Scientist: The target is a universal stress protein family member from unclassified Halobacteriales: MRVIVGVNGSESAMAALDAAVERARTADDDLTVAVYGGPNPVDVVETQVRDRLSTLEIDVSVERLEGHPGGLLVERAEQGEFDRIVLAGGTRSPLGKIQFDSTVEFVLMNAQTAVTLIR

The starting nanobody, numbered sequentially like the target, is: EVQLVESGGGLVQPGGSLRLSCAASGSTSDVMVMAWYRQAPGKGRELVAGIFFDDVIIYADSVKGRFTISRDNAKNTLYLQMNSLRPEDTAVYYCAFIIFDEETGEIQKYWGQGTLVTVSS

Colleague: Every structure and binding effect we discuss is inferred by computation, not observed.

Scientist: With isoleucine in place of the binder's Glu102 and proline in place of Ile107, is predicted binding tighter or looser?

Colleague: Far looser, with no reliable pose. In CDR3, Glu102 forms a salt bridge with target Arg119, while Ile107 packs against target Leu108, Val115 and Leu117 and pairs with Val115's backbone. Isoleucine has no charge and proline no amide hydrogen, so either could be responsible.

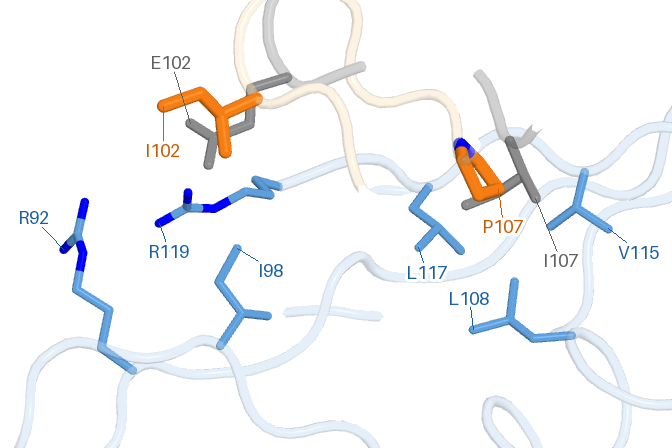
Binder positions 107 (proline) and 102 (isoleucine) near target Val115 and Arg119, with old side chains gray, new ones orange and target residues blue. The close-ups each come from a single predicted structure, whose polar contacts are dashed; some don't hold up in repeat predictions, and the text doesn't count them.

Scientist: Does phenylalanine in place of binder Met32, valine for Ile98, histidine for Thr104 and tyrosine for Glu106 reduce affinity?

Colleague: Yes, predicted affinity falls sharply, and the placement becomes uncertain. Originally, Met32 rests on target Phe100, the binder's Ile98 and Thr104 only graze the target, and Glu106 pairs with target Arg84. Losing that salt bridge may contribute, but nothing isolates it.

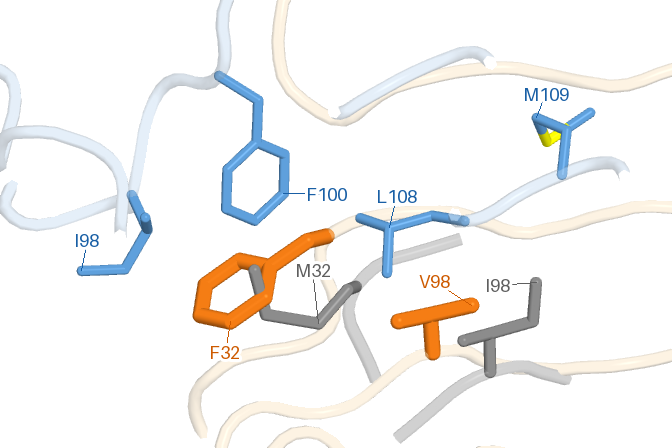
Phenylalanine at binder 32 and valine at 98, near target Phe100 and Leu108.

Scientist: Does leucine in place of binder Phe52, serine for Asp54, valine for Phe100 and tyrosine for Glu106 weaken the interaction?

Colleague: Yes, greatly, in the prediction, and no convincing complex emerges. Phe52 in CDR2 normally covers target Glu105 and Met109, and the binder's Phe100 meets target Leu117 and Arg119. Both shrink while the Arg84 salt bridge goes, so the cause is unclear.

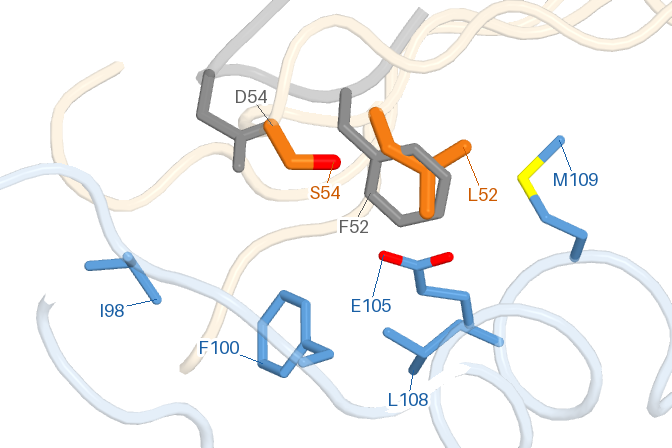
Leucine at binder 52 and serine at 54, near target Glu105 and Met109.

Scientist: Does proline in place of binder Val33, valine for Gly105, alanine for Glu106 and arginine for Lys109 sacrifice strength?

Colleague: Yes, much predicted strength goes, along with any dependable pose. Val33 ordinarily touches target Met109, while Gly105 and Lys109 hydrogen-bond to the backbones of target Leu117 and Ala111. Proline and branched valine restrict backbone shape, which might disturb these contacts, and alanine cannot pair with Arg84.

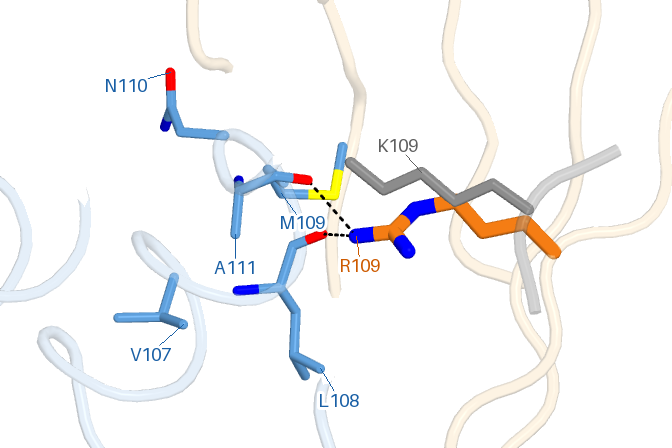
Arginine at binder 109, near target Asn110 and Ala111.

Scientist: Is methionine in place of binder Ile58 tighter or looser than the incumbent, still our starting design?

Colleague: Neither; predicted affinity about matches. This CDR2 position keeps target Met109, and the longer side chain also reaches target Phe106. Extra packing appears elsewhere too, yet brings no clear gain, so Ile58 stays.

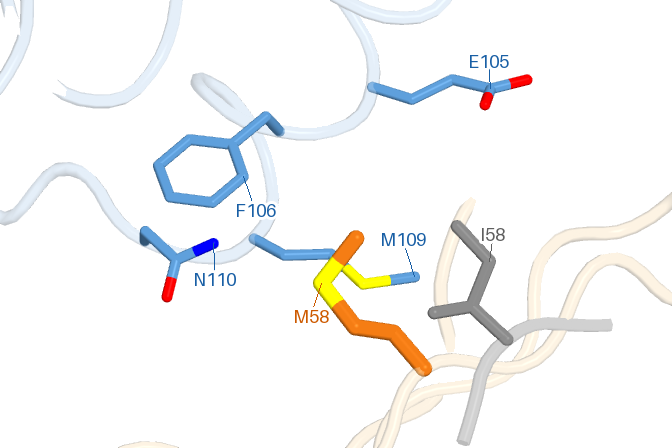
Methionine at binder 58, near target Phe106 and Met109.

Scientist: Does methionine in place of binder Phe52, with tyrosine for Phe53, reduce affinity?

Colleague: No, predicted affinity seems steady. Methionine covers target Glu105 and Met109 as the ring does, suggesting aromaticity is dispensable there. Tyr53 keeps target Ile98, adds target Phe100 and hydrogen-bonds to both backbones. Still, the pair isn't adopted.

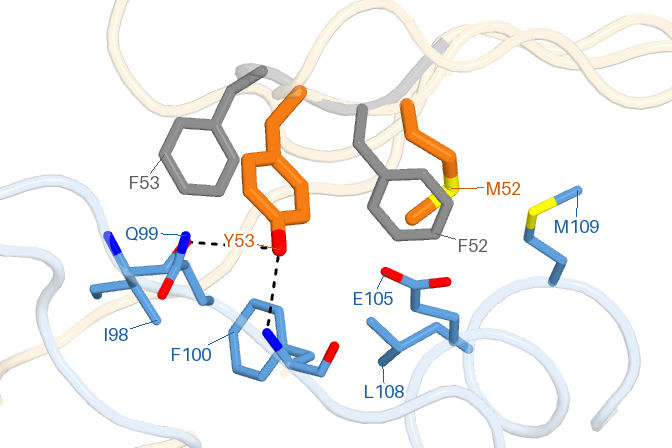
Tyrosine at binder 53 and methionine at 52, near target Ile98, Phe100 and Met109.

Scientist: Does tyrosine in place of binder Phe52 weaken the interaction?

Colleague: Yes, the modelled interaction weakens. Tyrosine keeps the packing and adds a hydrogen bond to target Glu105's backbone. However, binder Phe53 loses target Ile98, which the binder's Phe100 and Glu102 now touch. Accommodating the hydroxyl may shift the loops unfavorably.

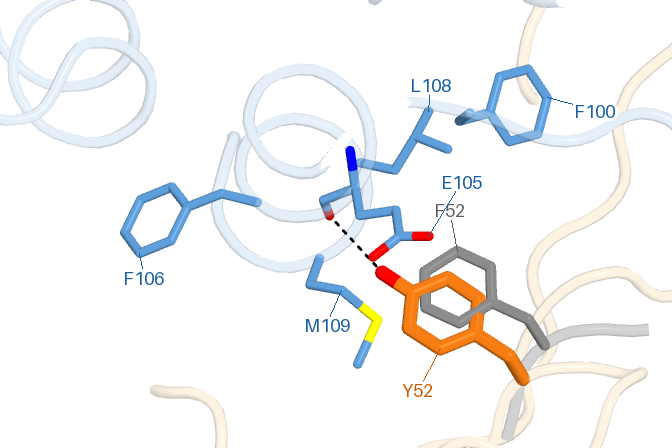
Tyrosine at binder 52, near target Glu105 and Met109.

Scientist: Does asparagine in place of binder Asp30, leucine for Met32, methionine for Phe52 and aspartate for Val56 sacrifice strength?

Colleague: No, predicted strength improves, and this becomes the incumbent. Position 30 has no stable contact either way, Leu32 keeps target Phe100, and Met52 keeps target Glu105 and Met109. Asp56 even brings a like charge near Glu105, which valine only brushes. The contacts don't explain the gain.

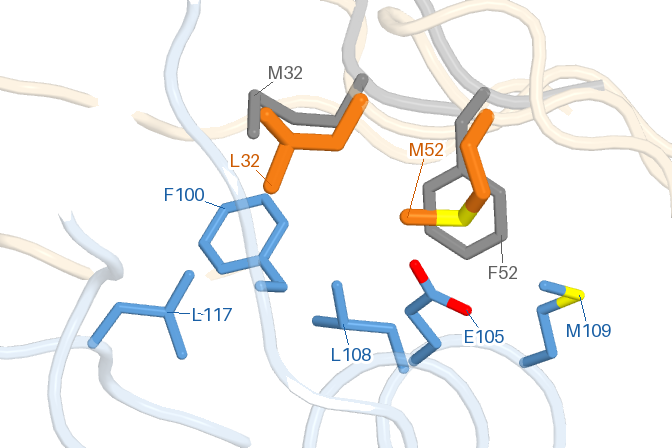
Methionine at binder 52 and leucine at 32, near target Phe100, Glu105 and Met109.

Scientist: Is histidine in place of binder Asp54, with arginine for Ile58, leucine for Phe100 and methionine for Gly105, tighter or looser?

Colleague: Looser, by prediction. His54 removes a like charge near target Glu105, and Arg58 forms a salt bridge with it while keeping Met109. Leu100 lets go of target Arg119, but Met105 packs against Arg119 and Leu117, retaining its backbone bond. Much of that looks attractive, so the loss is unexplained.

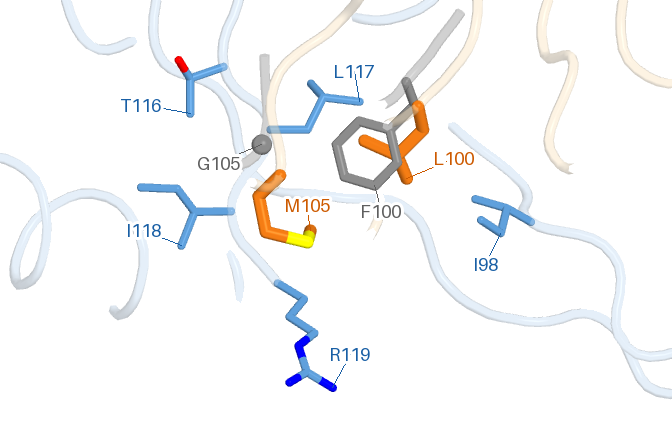
Methionine at binder 105 and leucine at 100, near target Leu117 and Arg119.

Scientist: Does phenylalanine in place of binder Leu32, serine for Asp56, phenylalanine for Ile58 and serine for Gly105 reduce affinity?

Colleague: Yes, predicted affinity decreases. Phe32 in CDR1 extends beyond target Phe100 to Ile98 and Leu117, Ser56 removes a like charge near target Glu105, Phe58 keeps Met109, and Ser105 keeps its backbone bond. This round, like the previous one, replaces Gly105, so perhaps the loop prefers glycine's flexibility.

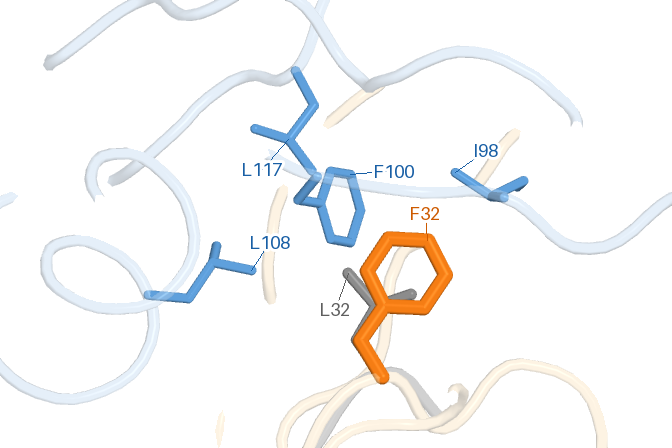
Phenylalanine at binder 32, near target Ile98, Phe100 and Leu117.

Scientist: Does leucine in place of binder Phe100, on its own, weaken the interaction?

Colleague: No, the modelled interaction tightens, and leucine joins the incumbent. It keeps target Leu117 and gives up packing on Arg119. A smaller aliphatic side chain may simply fit better. The earlier loss involving this mutation therefore probably comes from its companions.

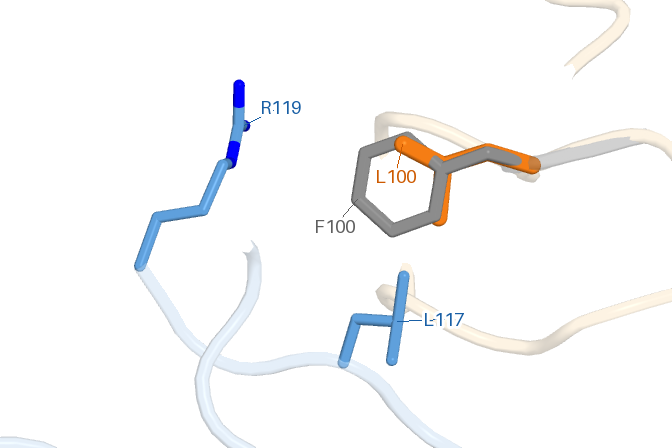
Leucine at binder 100, near target Leu117 and Arg119.

Scientist: Does valine in place of binder Ile98, with phenylalanine for Glu106, sacrifice strength?

Colleague: Yes, the predicted loss is large. Val98 still grazes target Leu108 but no longer Met109, and binder Met52 loses its contact with target Phe100. The new ring lies against target Arg84 and Thr116 without the salt bridge, plausibly a poor trade at a polar site, though valine may contribute.

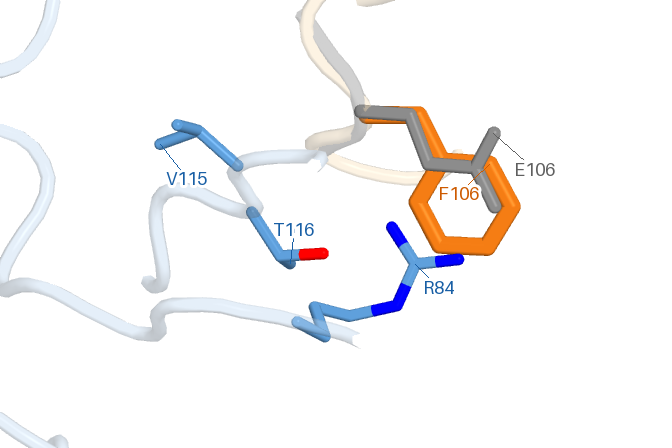
Phenylalanine at binder 106, near target Arg84 and Thr116.

Scientist: Is leucine in place of binder Glu106 tighter or looser than the incumbent?

Colleague: Looser, as modelled. Leucine packs against target Arg84 but offers its charged tip neither an opposite charge nor a hydrogen bond. With just one mutation, this more directly suggests the site wants a polar partner.

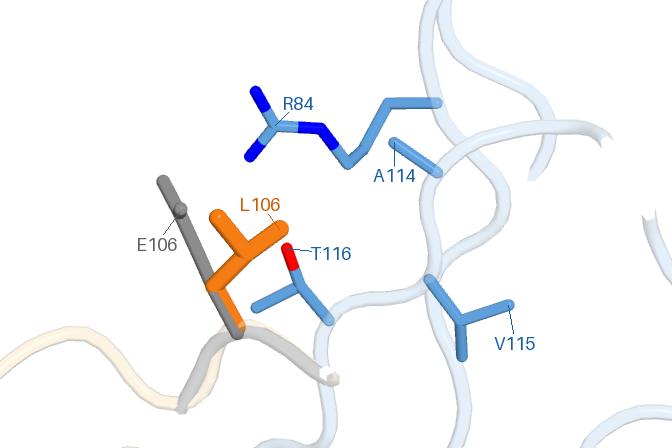
Leucine at binder 106, near target Arg84 and Thr116.

Scientist: Do tyrosines in place of binder Met52, Asp55 and Ile58, with valine for Gly105, reduce affinity?

Colleague: Yes, predicted affinity drops steeply, leaving no trustworthy pose. In the incumbent, Met52 and Ile58 both touch target Met109, while Asp55 has no lasting contact. Three new rings could crowd CDR2, and valine could strain the backbone pairing with target Leu117.

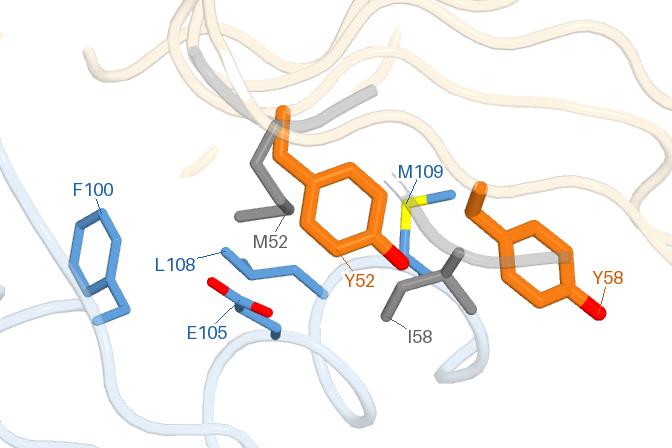
Tyrosines at binder 52 and 58, near target Glu105 and Met109.

Scientist: Does methionine in place of binder Ile58, with asparagine for Glu106, weaken the interaction?

Colleague: No, it is predicted to tighten, and both enter the incumbent. Met58 again adds target Phe106 to Met109. Asn106 exchanges the salt bridge for hydrogen bonds to target Arg84 and Thr116, so polarity without charge apparently suffices. Methionine alone is neutral in the starting design, which hints at asparagine without isolating it.

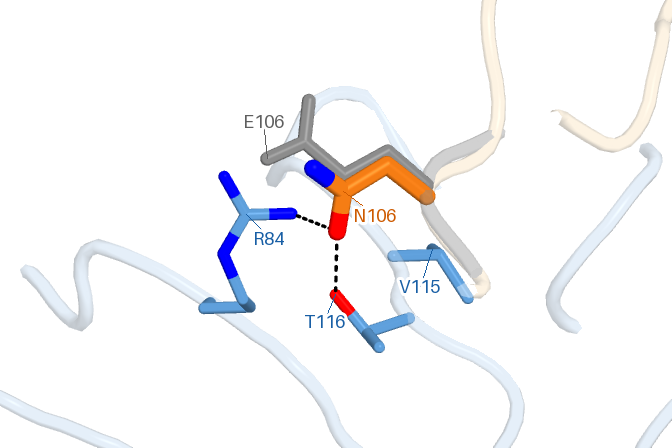
Asparagine at binder 106, near target Arg84 and Thr116.

Scientist: Does arginine in place of binder Lys109 sacrifice strength?

Colleague: No, predicted strength is preserved. Both positive side chains hydrogen-bond to target Ala111's backbone, so they seem interchangeable, and lysine stays.

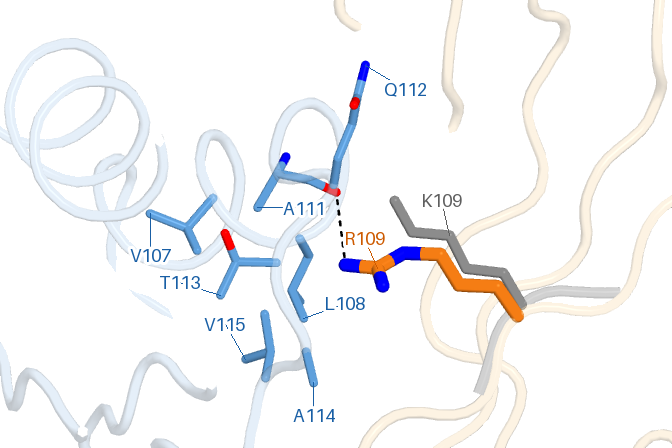
Arginine at binder 109, near target Ala111.

Scientist: Is phenylalanine in place of binder Ile99 tighter or looser?

Colleague: Neither; expected affinity is about the same. This CDR3 position makes no persistent target contact with either side chain, so the incumbent stands.

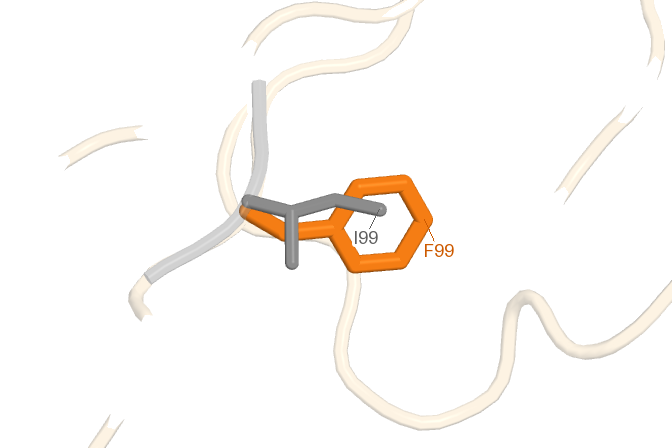
Phenylalanine at binder 99, with no target residue close enough to draw.

Scientist: Which design comes out best?

Colleague: The one carrying Asn30, Leu32, Met52, Asp56, Met58, Leu100 and Asn106. It is predicted to bind far better than the start, with a confidently modelled interface: EVQLVESGGGLVQPGGSLRLSCAASGSTSNVLVMAWYRQAPGKGRELVAGIMFDDDIMYADSVKGRFTISRDNAKNTLYLQMNSLRPEDTAVYYCAFIILDEETGNIQKYWGQGTLVTVSS

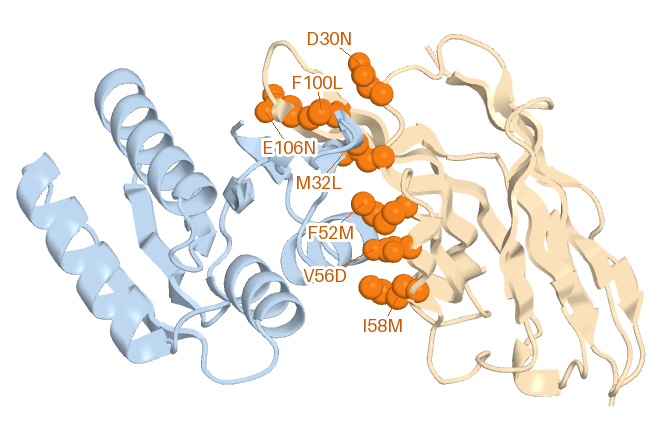
The final complex, with the target pale blue, the binder pale orange and mutated side chains as orange spheres.

Scientist: So what does this target want from a binder?

Colleague: The predictions favor hydrophobic cover around the target's helical Met109, from binder Val33, Leu47, Met52 and Met58, with framework Tyr37 hydrogen-bonding to its backbone. Binder Leu32 and Phe53 cover target Phe100.

Along the target's strand, they favor CDR3 backbone pairing through Gly105 and Ile107, with Leu100 and Ile107 against target Leu117. Polar partners complete the interface: binder Glu102 for target Arg119, lysine or arginine at 109 for Ala111's backbone, and a hydrogen-bonding residue at 106, such as asparagine, for Arg84 and Thr116.

They disfavor hydrophobic side chains at binder 106 and tyrosine at 52. Replacing Gly105 or introducing proline also looks risky, though only combined mutations suggest that. Extra contacts, or relieving like charges near target Glu105, don't by themselves guarantee better predicted binding.